A leucine on one of the target's strands lies in the middle of this binding site, flanked by valines, a tyrosine and an aspartate. The target is a MoaD/ThiS family protein from a Euryarchaeota archaeon, and its partner is a 65-residue minibinder. All structures and binding effects here are computed predictions, not laboratory measurements.

Target sequence: MRLRRRRRSHRPSRPWTHTSQGGPMVRIVVASPIAVATRGEREFEVDFQGTLRDLFDVVTTKYGSQFQQRILEADGALRRFVNVYVNGEDARFLAGLDTPIARDATVDLLPAISGG

Starting binder: QEFTPLERRINAIAEDYAPHAERIARARGITSEEFIARLVRRQFPGYQGELLSVRFRGRLIRFRI

Co-folded model of the target and the binder:
């Protein structure tokens, strides 16, 4: 059984060496009202696979609770004023926050358009 | 190209949503222009039927909302 002494053969991730290089990443694209909660970044990537809920936990850890507060209600439900699309499909018509997110997915976060 | 005050407001919305529109429209089986038109109709319900010039993905397009 081969071991590694270097962080080579079984490094599932390399904190410094994967500055957005290498394999597929989940891409998050946010409209400008949401970008106030992501330090002004309109588009960013995370090395992730899991549910949409888990993705939002990762993003919240990265940017702080203001992100979670802008997209989720206190009870953890997606705010009515936010639309989420996974590869262009509205998450509410998928499994909502339990929607599985593939490693190369694009997730769009937009304010819902009120007025009706 | 000169834009009316309404067109300026709508262009700002369209530009904000443009990075998203192709993915969402494709998944829904509509054009990106139709997706933007639907967004604008919801945002500006009193302006249905207006013909607008909108900047979308660096292109000038006209469509009726």
């Amino acid at each position: 059984m081969r071991l590694r002494r270097r962080r080579r053969s079984h490094r599932p991730s390399r904190p410094w060496t994967h500055t957005s290089q290498g394999g597929p990443m989940v891409r998050i694209v946010v409209a400008s009202p949401i970008a106030v909660a992501t330090r002004g970044e309109r588009e960013f990537e995370v090395d992730f696979q899991g549910t949409l809920r888990d993705l939002f936990d990762v993003v919240t850890t990265k940017y702080g609770s203001q992100f979670q507060q802008r997209i989720l209600e206190a009870d953890g439900a997606l705010r009515r004023f936010v639309n989420v699309y996974v590869n262009g499909e509205d998450a509410r018509f998928l499994a909502g926050l339990d929607t599985p997110i593939a490693r190369d997915a694009t997730v769009d976060l937009l304010p819902a358009i009120s007025g009706g | 190209q000169e834009f009316t005050p309404l067109e300026r407001r709508i262009n700002a919305i369209a530009e904000d949503y443009a990075p998203h529109a192709e993915r969402i429209a494709r998944a829904r089986g509509i054009t990106s222009e139709e997706f933007i038109a639907r967004l604008v109709r919801r945002q500006f319900p009193g302006y249905q039927g207006e013909l607008l010039s909108v900047r979308f993905r660096g292109r000038l397009i006209r469509f009726r909302i």

That leucine is L110, and the binder's first helix covers it with Y17 and H20. The second helix rests L39 and Q43 against target I113. Each mutant is compared with the baseline, the best design so far.

The interface after I24V and P45Y is predicted to be less stable. Binder I24 lies against target Y85 and G88, while P45, in a loop, makes no lasting contact. Valine may be too short for that spot, but the mutant cannot be placed reliably, and either change could be responsible.

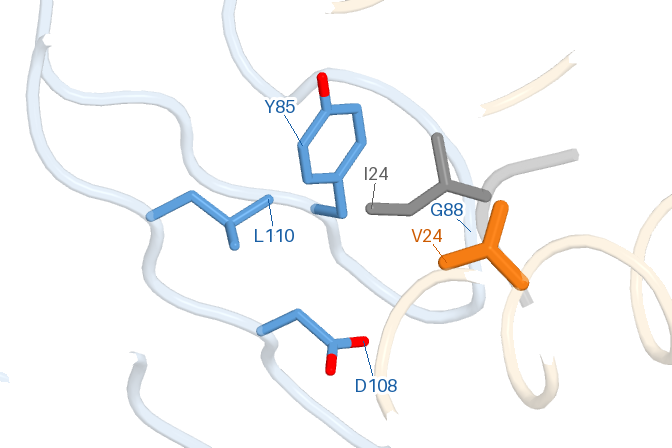
I24V, with the old side chain in gray, the new one in orange, and target Y85, G88, D108 and L110 in blue. Dashes in these pictures mark polar contacts in a single prediction; the text goes by what most predictions agree on, which may be fewer bonds.

What R23N and P45S produce is weaker predicted binding. Binder R23 touches target V29 and forms a salt bridge with D108, despite the like charge of target R27 nearby. A short, neutral asparagine cannot keep that bridge, a possible cost, though there is no dependable structure to check.

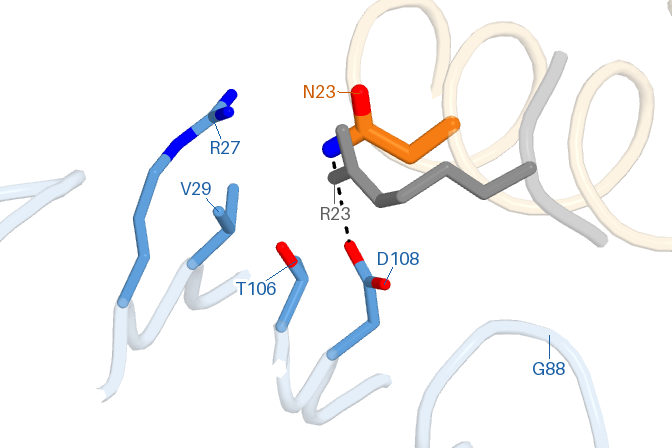
R23N, with target R27, V29 and D108.

Under Y17M and I24S, modelled affinity goes down. Binder Y17 covers target L110 and hydrogen-bonds to the backbone of P111. The mutant's placement is uncertain, but methionine lacks tyrosine's hydroxyl, and serine gives up most of isoleucine's nonpolar surface.

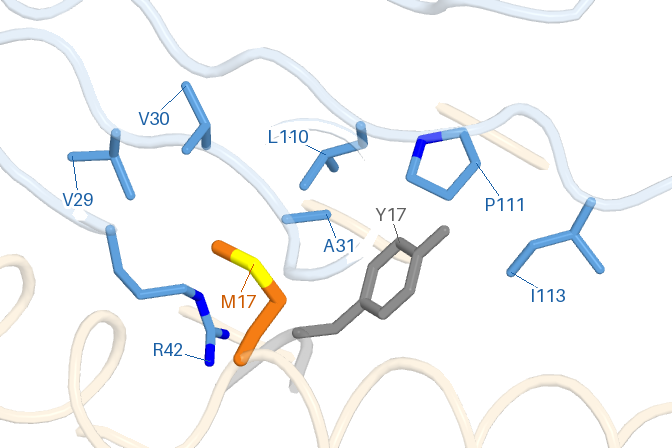
Y17M, with target A31, L110 and P111.

Against the baseline, H20Y with I24N is computed to be weaker. Binder H20 touches target V29, V30 and L110 and hydrogen-bonds to D108. No trustworthy pose emerges, but both replacements could bring polar groups against largely nonpolar surface.

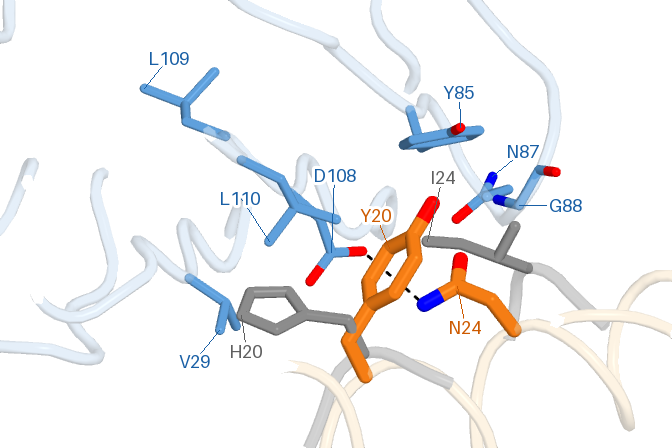
H20Y and I24N, with target V29, Y85, D108 and L110.

The binder with H20F and G46E is a far stronger predicted hit and becomes the baseline. F20 loses the hydrogen bond to target D108 but nestles against V29, V30, A31, D108 and L110. Elsewhere, binder R9, D16 and F35 gain packing against target G115, S32 and L110, respectively, while binder L39 leaves target I113. Loop position 46 has no steady contact before or after, so the nonpolar ring is the likelier cause, though it is not tested alone.

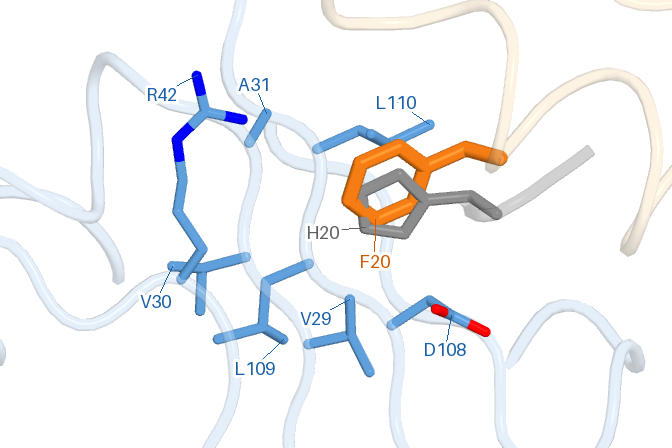
H20F, with target V29, V30, A31, D108 and L110.

Together, R23H and I24M greatly weaken predicted binding. In the baseline, R23 pairs with target D108, and I24 touches target Y85 and D108. Histidine is shorter than arginine and mostly uncharged, so the salt bridge is probably lost, although the mutant has no reliable pose.

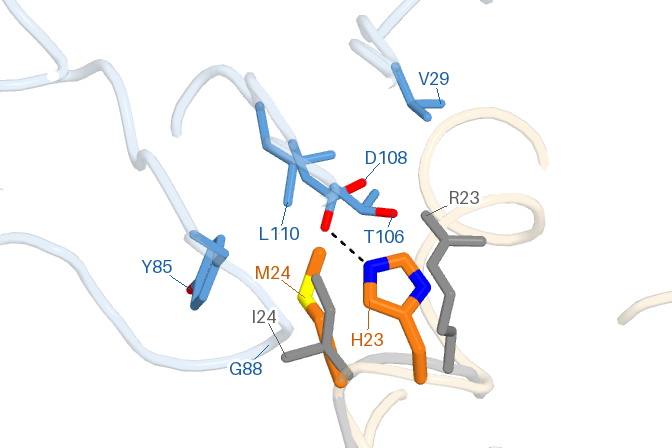
R23H and I24M, with target V29, Y85 and D108.

After F20W and R28K, the modelled interface is far less stable. Tryptophan may be too large for the patch around target V29 and L110 that F20 fills, while binder R28 only grazes target Y85, G88, D90 and F93. Without a credible mutant structure, crowding remains an inference.

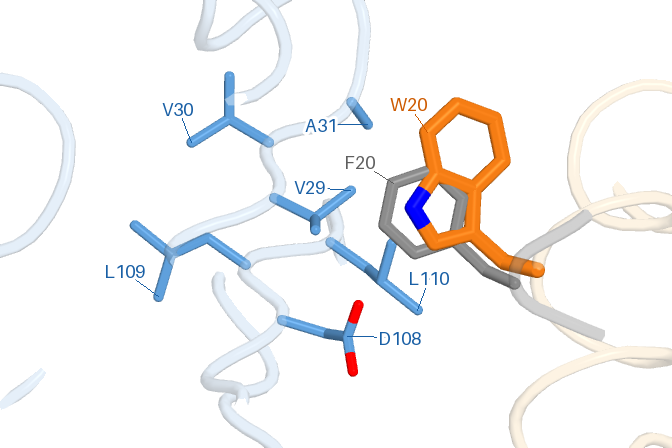
F20W, with target V29, V30, A31 and L110.

What R42Q and Q43V yield is much weaker computed binding. On the second helix, binder R42 hydrogen-bonds to target N83 and the R80 backbone and forms a salt bridge with D90. Binder Q43 lies against target F81, A112 and I113, bonding to the I113 backbone. Both replacements merely touch I113, and the binder shifts, gaining some contacts but losing packing against target G115 and S32. The lost polar links may have held it in position.

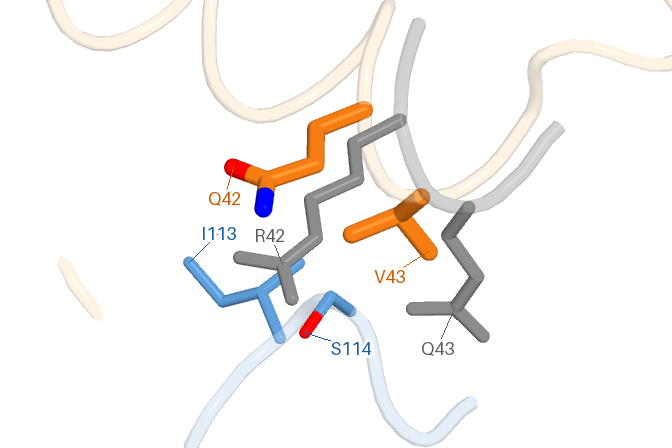
R42Q and Q43V, with target I113 and S114 and the old binder laid onto the new pose.

Under F20M and L39V, predicted affinity holds about steady, and the baseline stays. M20 reaches the same target residues as F20, which suggests that an aromatic ring is not essential. Binder L39 rests on target N83, whereas V39 only brushes N83, Y85 and I113. The two effects could also offset each other.

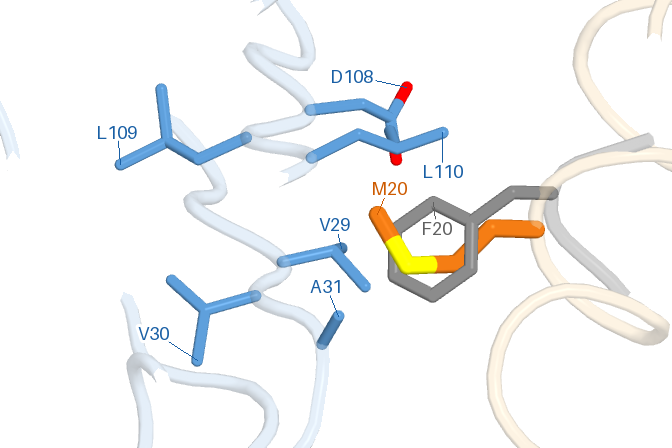
F20M, with target V29, V30, A31, D108 and L110.

Compared with the baseline, F20H with R42W is predicted to be far weaker. Histidine returns polarity to the patch around target L110, and tryptophan cannot reproduce binder R42's salt bridge to target D90. The mutant finds no convincing pose, and the two costs cannot be separated.

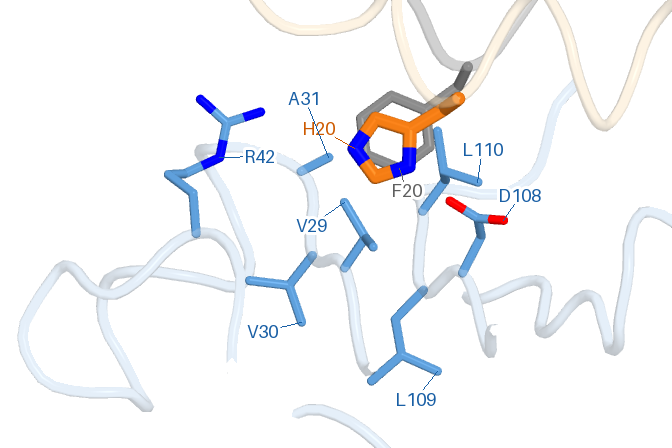
F20H, with target V29, V30, D108 and L110.

The binder with F20E and I24M is a far weaker hit in the model. Its placement is unresolved, but glutamate in place of F20 would put a negative charge on nonpolar surface beside target D108, itself negative. I24M, replacing the branched side chain against target Y85, may contribute too.

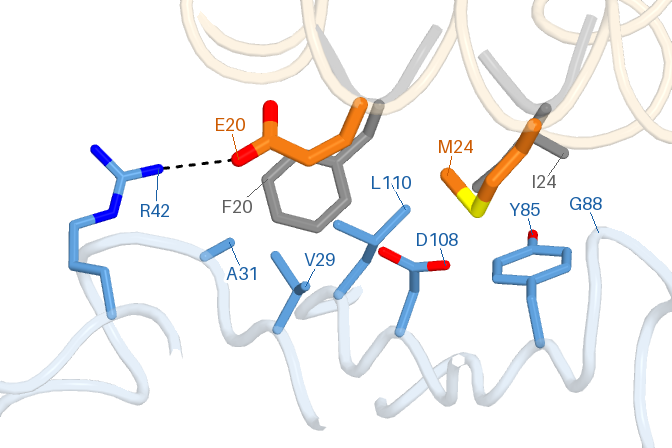
F20E and I24M, with target V29, Y85, D108 and L110.

F20I with Q48R improves predicted binding, and both changes enter the baseline. I20 keeps contact with target V29, V30, D108 and L110 but no longer reaches A31. Loop position 48 has no steady target contact in either form. A compact, branched side chain may fit more comfortably, but the contacts do not explain the gain.

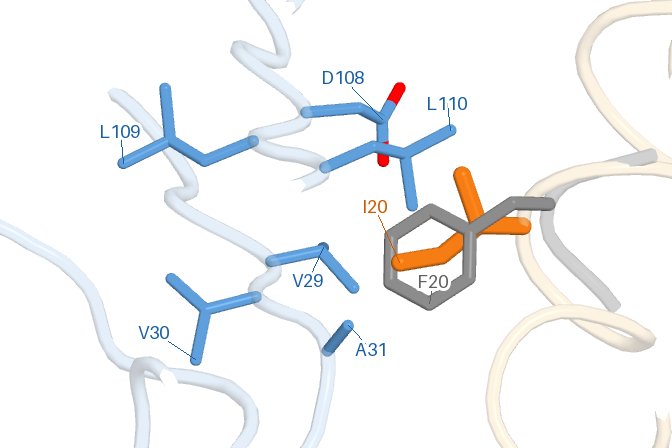
F20I, with target V29, V30, D108 and L110.

The interface after R28M and Q43F is expected to be far less stable. In this baseline, R28 forms a salt bridge with target E89, and Q43 hydrogen-bonds to the backbone of target I113. Neither nonpolar side chain can make those links, a plausible explanation, though the mutant's pose is uncertain.

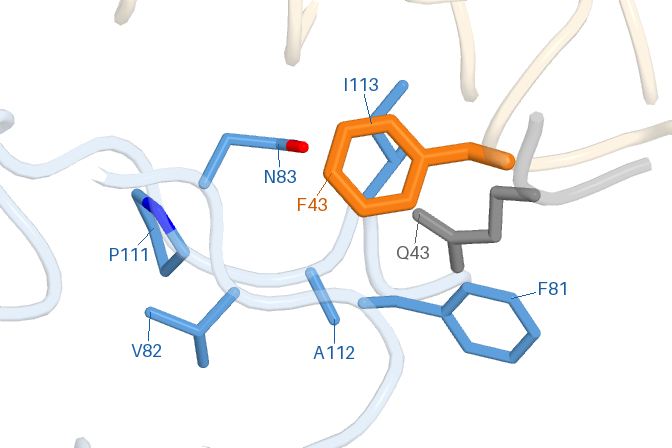
Q43F, with target F81, A112 and I113 and the mutant laid onto the earlier design's pose.

What D16E and F35L produce is much weaker modelled binding. Binder D16 touches target A31 and S32, hydrogen-bonds to both the side chain and backbone of S32, and forms a salt bridge with target R42. The longer E16 keeps only packing and one hydrogen bond at S32, so charge alone seems insufficient. Meanwhile, binder F35 covers target Y85 and L110, whereas L35 scarcely reaches Y85. Either loss could matter.

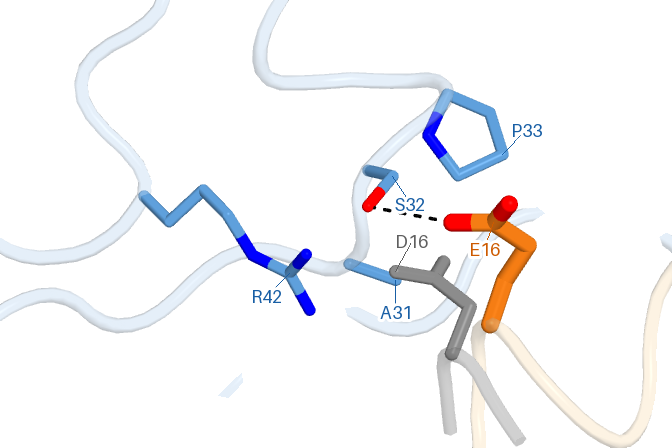
D16E, with target A31, S32, P33 and R42.

Under R9Q and R28Q, computed affinity goes up, and this mutant becomes the baseline. Q9 touches target G115 just as R9 does. Q28 exchanges the salt bridge with target E89 for a hydrogen bond to the G88 backbone. That bond, or the reduced positive charge, may help, but neither change is isolated.

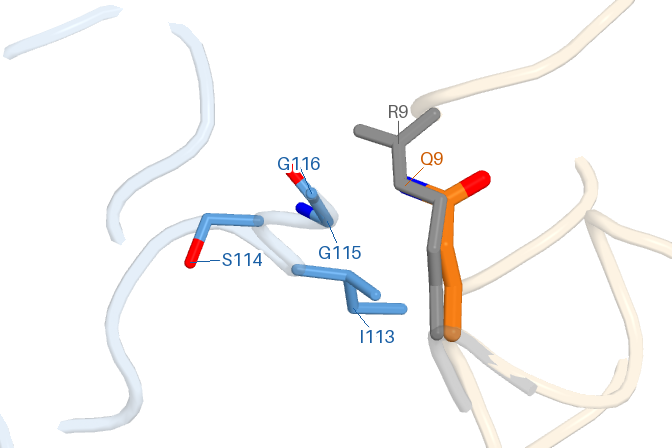
R9Q, with target I113, S114, G115 and G116.

Set against the baseline, I20V with L39Y is far weaker in the prediction. V20 retains target D108 and L110 but loses V29 and V30, and binder D16 loses its contact with target A31. Y39 keeps leucine's contact with target N83 and adds L110, I113 and a hydrogen bond to the P111 backbone. Extra contacts need not mean a better fit: valine may be too small, or tyrosine awkwardly large.

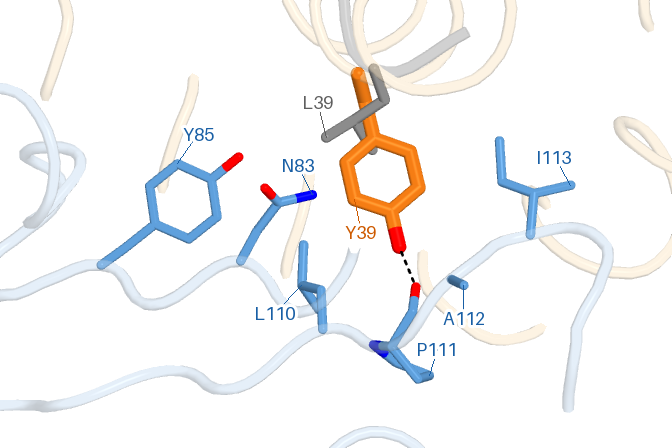
L39Y, with target N83, L110, P111 and I113.

The best design overall carries R9Q, H20I, R28Q, G46E and Q48R. It is predicted to bind far better than the starting binder, and its interface is modelled with confidence.

Final binder: QEFTPLERQINAIAEDYAPIAERIARAQGITSEEFIARLVRRQFPEYRGELLSVRFRGRLIRFRI

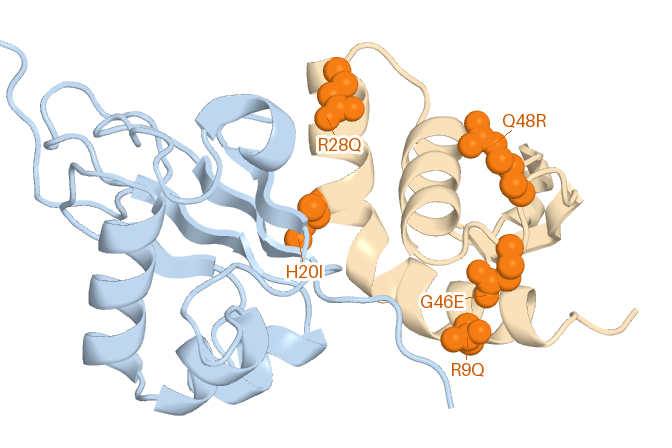
The final complex, with the target in pale blue, the binder in pale orange and the side chains that differ from the start as orange spheres.

For this target, the predictions favor a nonpolar core over V29, V30, Y85 and L110, supplied by binder Y17, I20, I24 and F35. Position 20 is the best explored: isoleucine appears in the leading design, and phenylalanine and methionine also seem to fit. Mutants with polar, charged, smaller or bulkier residues there fare worse, though always alongside a second change.

Around that core, the predictions favor polar side chains with suitable reach: D16 for target S32 and R42, R23 for target D108, and Q28 for the backbone of target G88. On the second helix, binder R42 bonds to target N83 and binder Q43 to the backbone of target I113. The models argue against trading these side chains for nonpolar ones, shrinking the core, or placing a negative charge beside target D108.